Q: How does a binder cover a helical surface where greasy side chains lie among lysines and glutamates, which are costly to strip of water? That is the problem posed by this site on a hemerythrin-like domain-containing protein from Eubacteriales.

The target sequence is: MEKLIRKDYSLGEVVTVYPAVVKKFNDMELDYCCGGNKSLELALKEKGVDVDKFVEDLNKEFKEFKFENSQYVDWREKSSEELISHIVETHHGETFRLLKEIDPLMVKVFRVHFSHDPELLMKVHSLFGKLKCELEEHLLKEENILFPLMIKYDKAKNEKEKKEIEEDIRIIVNEHEAAGDILKELAEVTDDYKVPEWGCISFKLLYDYLHDLEKDLFIHIHKENNILFARY

The starting minibinder, 85 residues long, is: MFLYQFENLYPYEYGDYLAFVERDKDDKGNEVYNVALYLTKDEENPSFYAFRVDKKGDEFTLSGGRGADDEDREVVYQALRELNQ

Structure prediction before any mutation:
């Protein structure tokens, strides 16, 4: 008999056991990635939602999800090395791909539409630049320094060695608060990526890629903050 | 050359470079800049670099700018010197 989702679960725990809930949580603006330690009950009460009814309905969906998805993965049950490999191959890869696809669209949209709304375009360019700088620096540091240290920690044979590695990990670990703040501001400035009436197809594609980046980053940050980093 | 100003945002142009300079402050109130720098010579494969710049007195220290070369960085310094004249 599978465990049910309880109202005292944290938002991060709910997403961990039932990843498909992210669509509902994103629509409700529940912060499960950077604020994943907040309990489901408290978050629902703050939104004015009937907690018991929501949890009951959620568990019906969760049971059906598990029946239909036999390859569902609970990353808490996987090694750090397995989770790291997954994060790098999927989320880091997707982030670098999207950043490269966005570059030409940013230039094209600026050139074509600057006269339509220069304030919007200047804000979007500034926020994307900050996000890109944050992401490129952060993800490379994770791949080149932090993740290797975590693997080394897991393989360490004695407490002296573990203690030394743990200190190095603590210095480097970053829980993505800056990236999360930039994403919130970008969503506000773009009115949740609503293309202006004057926006061309390239503008729509730009917003689609920025929105895809946001959605992937929420899941990416959740896996790092609430699962991987919690182990160290 | 600065094209115009909107609040804390300063669009800058130099040759094939376009830059968007944002004046900001860090958590301690120190002056910082965020610079989005485009090299627009190749429209299908433009270069885009993102810098954070810390200012201490008259000195600027650039962070970021993955893939940028010395010429690219000099444009950032040039823009910041002109902004602070």
């Amino acid at each position: 008999m599978e465990k049910l989702i309880r109202k005292d679960y944290s938002l991060g725990e709910v997403v961990t056991v039932y990843p498909a809930v992210v669509k509902k949580f994103n629509d409700m603006e529940l912060d499960y990635c950077c604020g994943g330690n907040k309990s489901l009950e408290l978050a629902l009460k703050e939104k004015g939602v009937d907690v018991d009814k929501f949890v009951e309905d959620l568990n019906k969906e969760f049971k059906e999800f598990k029946f239909e998805n036999s390859q569902y993965v609970d990353w808490r049950e996987k090694s750090s090395e397995e989770l790291i490999s997954h994060i790098v191959e999927t989320h880091h890869g997707e982030t670098f791909r999207l950043l490269k696809e966005i570059d030409p669209l940013m230039v094209k949209v600026f050139r074509v539409h600057f006269s339509h709304d220069p304030e919007l375009l200047m804000k979007v360019h500034s926020l994307f630049g900050k996000l890109k700088c944050e992401l490129e620096e952060h993800l490379l540091k994770e791949e080149n320094i932090l993740f290797p240290l975590m693997i080394k920690y897991d393989k360490a044979k004695n407490e002296k060695e573990k203690k030394e590695i743990e200190e190095d990990i603590r210095i480097i670990v970053n829980e993505h608060e800056a990236a999360g703040d930039i994403l919130k501001e970008l969503a506000e400035v773009t009115d949740d990526y609503k293309v202006p009436e004057w926006g061309c197809i390239s503008f729509k594609l730009l917003y689609d890629y920025l929105h895809d980046l946001e959605k992937d980053l929420f899941i990416h940050i959740h896996k790092e903050n609430n699962i991987l980093f919690a182990r160290y | 050359m600065f094209l115009y100003q909107f609040e804390n945002l300063y669009p800058y142009e130099y040759g094939d470079y376009l830059a968007f300079v944002e004046r900001d402050k860090d958590d301690k109130g120190n002056e910082v800049y965020n610079v989005a720098l485009y090299l627009t010579k190749d429209e299908e494969n433009p270069s885009f670099y993102a810098f954070r710049v810390d200012k201490k007195g008259d000195e600027f220290t650039l962070s970021g700018g993955r893939g940028a070369d010395d010429e690219d960085r000099e444009v950032v310094y040039q823009a910041l010197r002109e902004l602070n004249q």

A: The minibinder faces those helices with its strands and loops. Each variant is ranked against the template, meaning the best design so far. Every structure here, and every gain, loss or tie, is estimated by computation rather than measured.

Q: The first trial is A to T at position 50, on binder strand 5, where alanine rests against the target's G129 and C133. What happens?

A: The variant is expected to be a weaker binder, so A50 stays. No reliable bound arrangement emerges, leaving no contacts to interpret. Possibly a branched side chain lacks room so close to the helix.

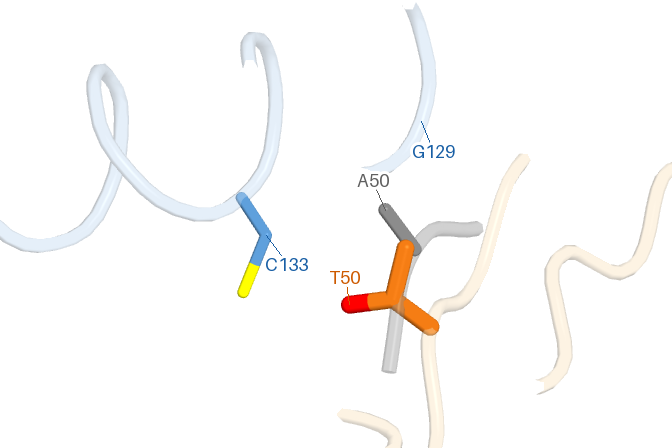
A to T at position 50, with the old side chain gray, the new one orange, and target residues G129 and C133 blue. Dashes in these pictures mark polar contacts in a single prediction; some don't hold up in repeat predictions, and the text doesn't count them.

Q: What about P to F at position 46? This loop proline touches the target's P104 and V107.

A: Predicted binding is about the same, and the template stands. Phenylalanine also reaches the target's D103, but binder Y4 and L9 lose contacts, which may offset the gain.

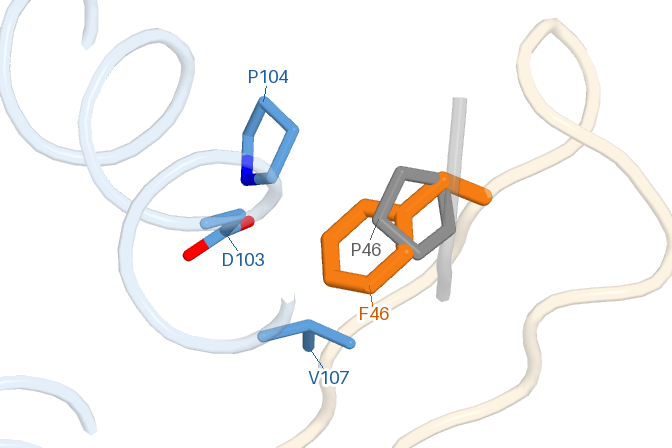
P to F at position 46, beside target D103, P104 and V107.

Q: Next come F to L at position 20, R to K at position 52 and S to R at position 63. F20, on strand 3, meets target F110, M122 and H125; R52 grazes C133; S63 has no steady partner.

A: This is expected to be a stronger binder, and it becomes the template. L20 trades target F110 for S126, while binder Y38 picks up F110. K52 lies against target C133 and forms salt bridges with E134 and E137, and R63 only brushes C133 and E137. Charge pairing or repacking could be responsible, but no mutation is isolated.

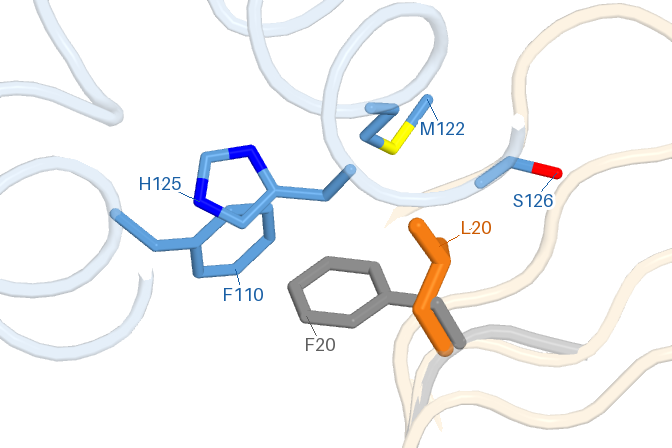
F to L at position 20, with target F110, M122, H125 and S126.

Q: And F to Y at position 6 with S to I at position 47? F6, on strand 1, covers target E119, M122 and K123, while S47 skims V107.

A: Expected binding hardly moves, so neither is kept. Y6 retains only M122, and I47 still just skims V107. The lost contacts appear dispensable in this pairing.

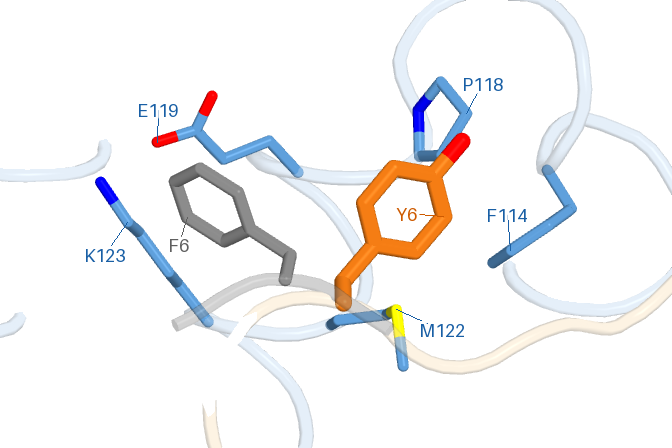
F to Y at position 6, near target F114, P118, E119, M122 and K123.

Q: Suppose those same residues change differently, F to M at position 6 and S to Y at position 47, along with G to L at position 64, a loop glycine grazing target C133?

A: A much weaker binder is expected, and the template is unchanged. The variant cannot be placed on the target with confidence, so contacts offer no explanation. Added bulk, or the loss of a flexible glycine, might disturb the fold or the fit.

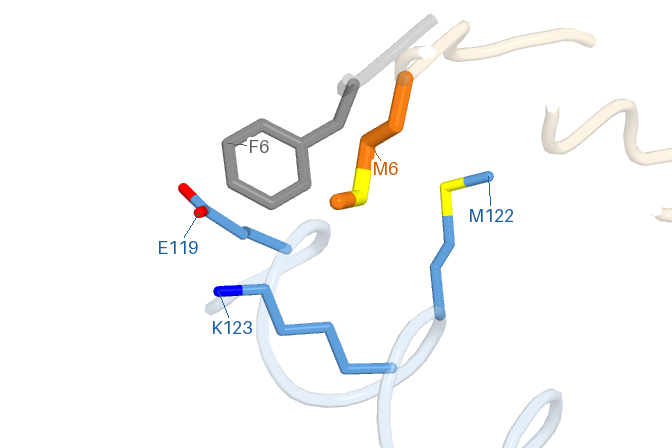
F to M at position 6, with target E119, M122 and K123.

Q: How about E to N at position 22, A to F at position 36 and R to Y at position 66? E22 forms a salt bridge with target K130, A36 lightly touches H125, and R66 lies against E136 and L140.

A: The combination is expected to be a weaker binder and is dropped. F36 reaches target H125, S126 and G129, and Y66 keeps the arginine's partners. N22 loses the salt bridge, although binder D24 now pairs with K130. Crowding by F36 or poorer charge pairing could be the cost.

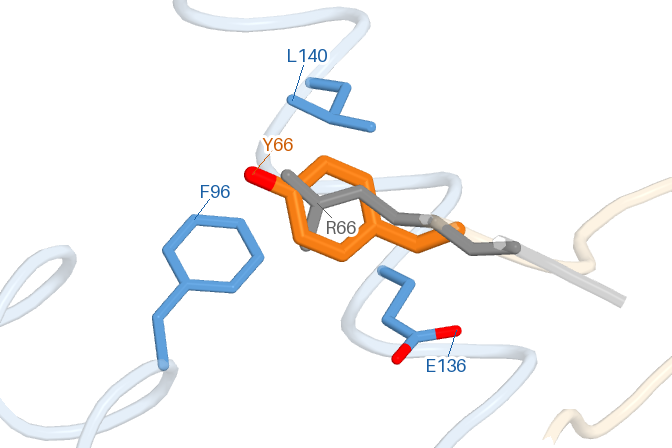
R to Y at position 66, near target F96, E136 and L140.

Q: What follows from N to W at position 34 with K to I at position 52? N34, on strand 4, touches target K130, and K52 engages C133, E134 and E137.

A: This variant is expected to be a far weaker binder, so both are discarded. W34 still meets K130 and I52 still meets C133, but the salt bridges vanish. Putting a hydrocarbon beside the target's glutamates plausibly hurts, though the bulky tryptophan may share the blame.

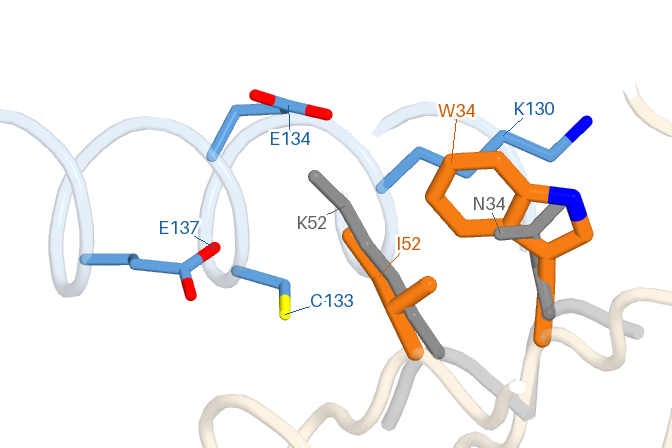
K to I at position 52 and N to W at position 34, with target K130, C133, E134 and E137.

Q: Now P to L at position 11, on strand 2, where proline contacts target M122?

A: The result is expected to be a much stronger binder and becomes the template. L11 settles against target F110 and F114, and binder L9 gains S126. Proline lacks a backbone NH and fits strands poorly, so its removal may matter more than the new hydrophobic contacts.

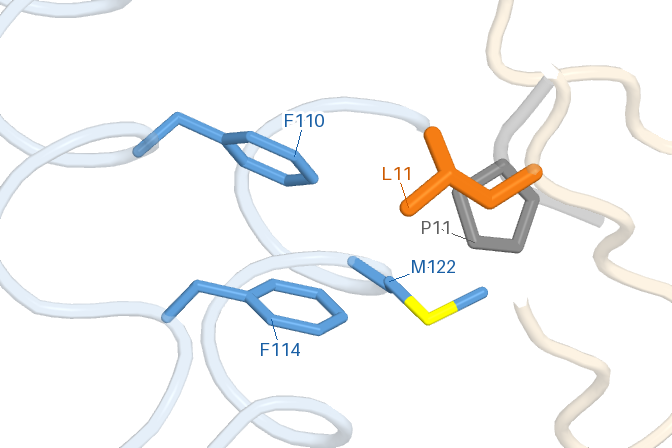
P to L at position 11, with target F110, F114 and M122.

Q: On strand 4, what of Y to M at position 38 with L to D at position 39? Y38 sits against target V107, F110 and H125, while L39 makes no lasting target contact.

A: A stronger binder is expected, and both mutations join the template. M38 keeps the same partners, and D39 stays off the target. In the nearby binder loop, P46 now touches target K108, and E44 makes a backbone hydrogen bond to it. The loop may be seating better, through either mutation.

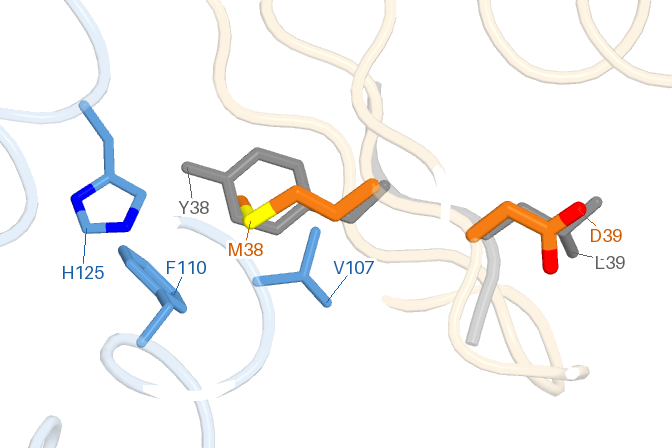
Y to M at position 38 and L to D at position 39, with target V107, F110 and H125.

Q: What does L to F at position 9 do? That strand 2 leucine spans target M122, K123 and S126.

A: It leaves predicted binding essentially level, so L9 stays. The ring meets the same residues, suggesting that extra size adds little here.

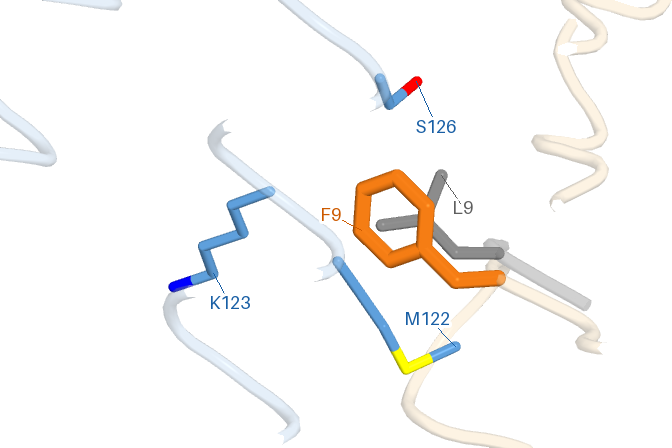
L to F at position 9, beside target M122, K123 and S126.

Q: Consider E to K at position 7, Y to I at position 10 and N to G at position 34. E7 and Y10 brush target K123 and M122 respectively, and N34 touches K130.

A: No appreciable change in binding is expected, and none is carried forward. K7 and G34 have no steady partners, while I10 remains marginal. These side chains seem to contribute little, unless their effects cancel.

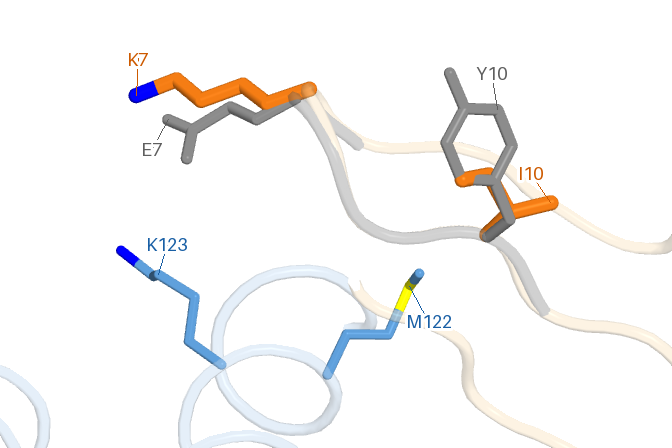
Y to I at position 10 and E to K at position 7, near target M122 and K123.

Q: And L to V at position 11 with S to A at position 47? L11 meets target F110 and F114, and S47 skims V107.

A: The pair is expected to bind about as well as the template, which stays. V11 holds both rings and adds target M122, while A47 remains peripheral. A shorter side chain apparently suffices at position 11.

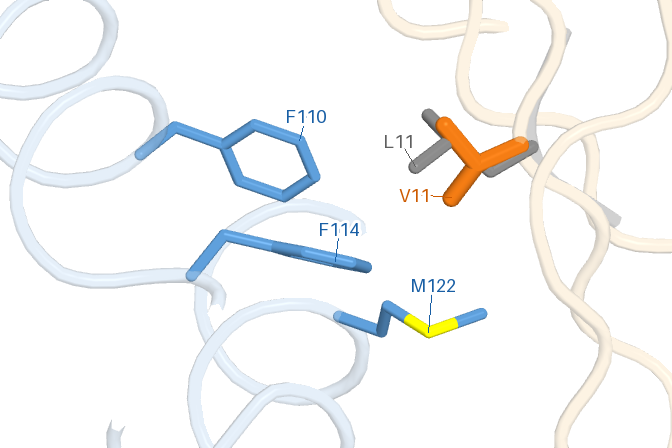
L to V at position 11, with target F110, F114 and M122.

Q: What about L to I at position 11 alone, starting from those same aromatic contacts?

A: Predicted binding is comparable, and leucine remains. I11 keeps target F110 and exchanges F114 for M122, so the exact packing seems negotiable.

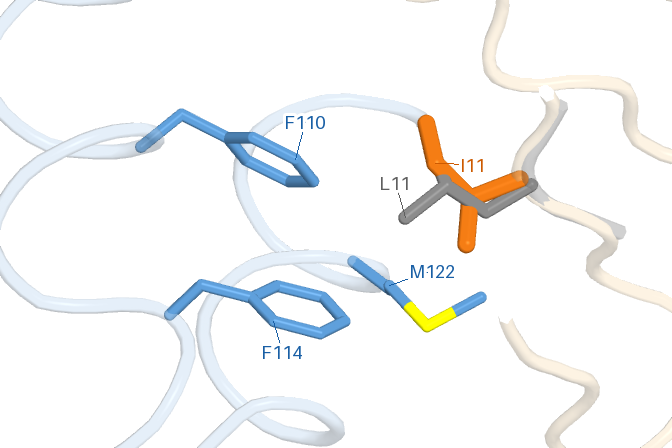
L to I at position 11, with target F110, F114 and M122.

Q: Another trial combines Y to H at position 4, V to I at position 21 and K to R at position 52. Y4 touches target F114, P118 and M122 and hydrogen-bonds to E119. V21 has no steady partner, and K52 in this template contacts only C133.

A: Binding is expected to be much the same, so the template holds. H4 keeps F114 and M122 but loses P118 and the hydrogen bond. I21 stays off the target, and R52 merely grazes C133. Retaining a ring at position 4 and a positive charge at 52 may be enough.

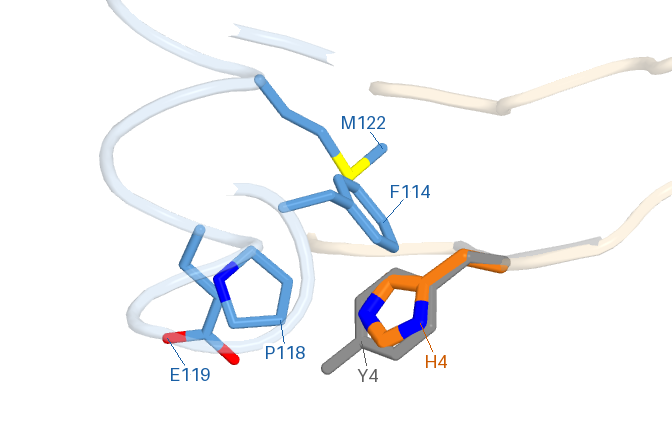
Y to H at position 4, with target F114, P118, E119 and M122.

Q: What happens with L to E at position 11, where leucine lies against target F110 and F114?

A: The predicted effect on binding is neutral, and L11 stays. E11 touches only F110. Since even a charged residue matches leucine, the earlier gain here probably owes most to removing proline.

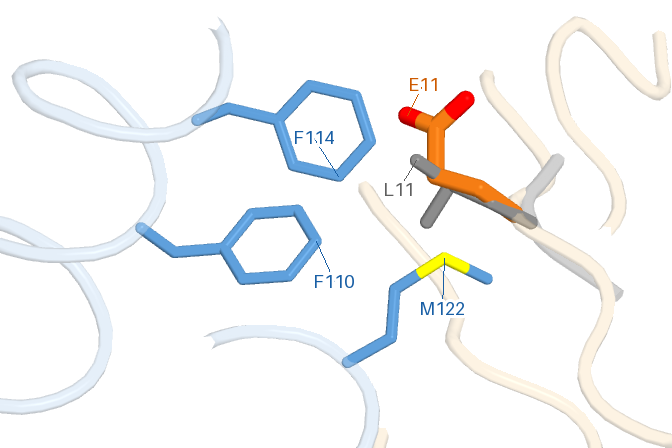
L to E at position 11, with target F110, F114 and M122.

Q: And T to N at position 40, a loop residue resting on target R111?

A: Expected binding is similar, so threonine is retained. N40 adds target V107 while binder M38 loses H125, perhaps an even exchange.

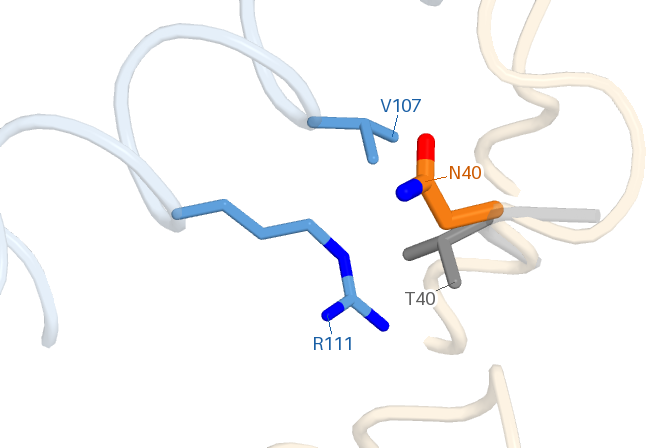
T to N at position 40, beside target V107 and R111.

Q: Which design ranks best overall?

A: The one carrying L11, L20, M38, D39, K52 and R63. It is expected to be a much stronger binder than the start, and its interface is predicted with confidence.

Its sequence is: MFLYQFENLYLYEYGDYLALVERDKDDKGNEVYNVALMDTKDEENPSFYAFKVDKKGDEFTLRGGRGADDEDREVVYQALRELNQ

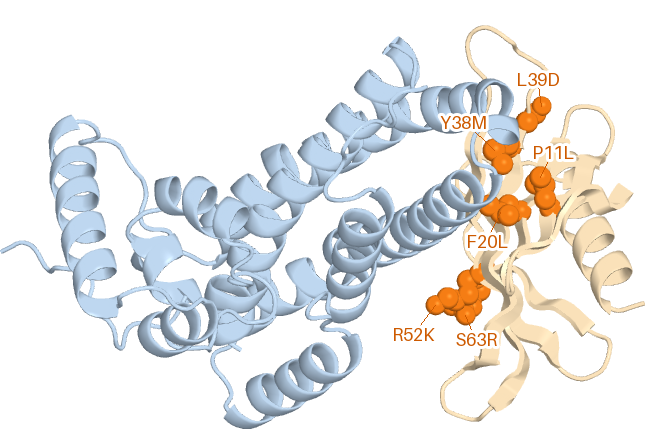
The whole final complex, with the target pale blue, the binder pale orange, and side chains that differ from the start as orange spheres.

Q: What does this target want from a binder?

A: The predictions favor a sheet with a hydrophobic face and polar edges. Binder Y4, F6, L9 and L20 gather around target M122, while L11, L18 and M38 cover F110. Binder F48 lies across the patch around target V107 and F128 and makes a backbone hydrogen bond to K132, though neither it nor L18 is varied. Rings suit positions 4 and 6, and leucine or phenylalanine suits 9. Leucine at 20 and methionine at 38 are favored, with the caveat that each arrives alongside other mutations. Position 11 accepts leucine, valine, isoleucine or glutamate.

At the edges, the predictions favor a binder loop that reaches target K108, an acid at position 22 facing K130, and lysine or arginine at 52 near C133 and the neighboring glutamates, all on the evidence of combined mutations. Bulky residues at 34, 36 and 64 are suspect, as are methionine at 6 and tyrosine at 47, but none is tested alone. The clearest things to avoid are threonine in place of the small alanine at position 50 and proline in the strand at position 11.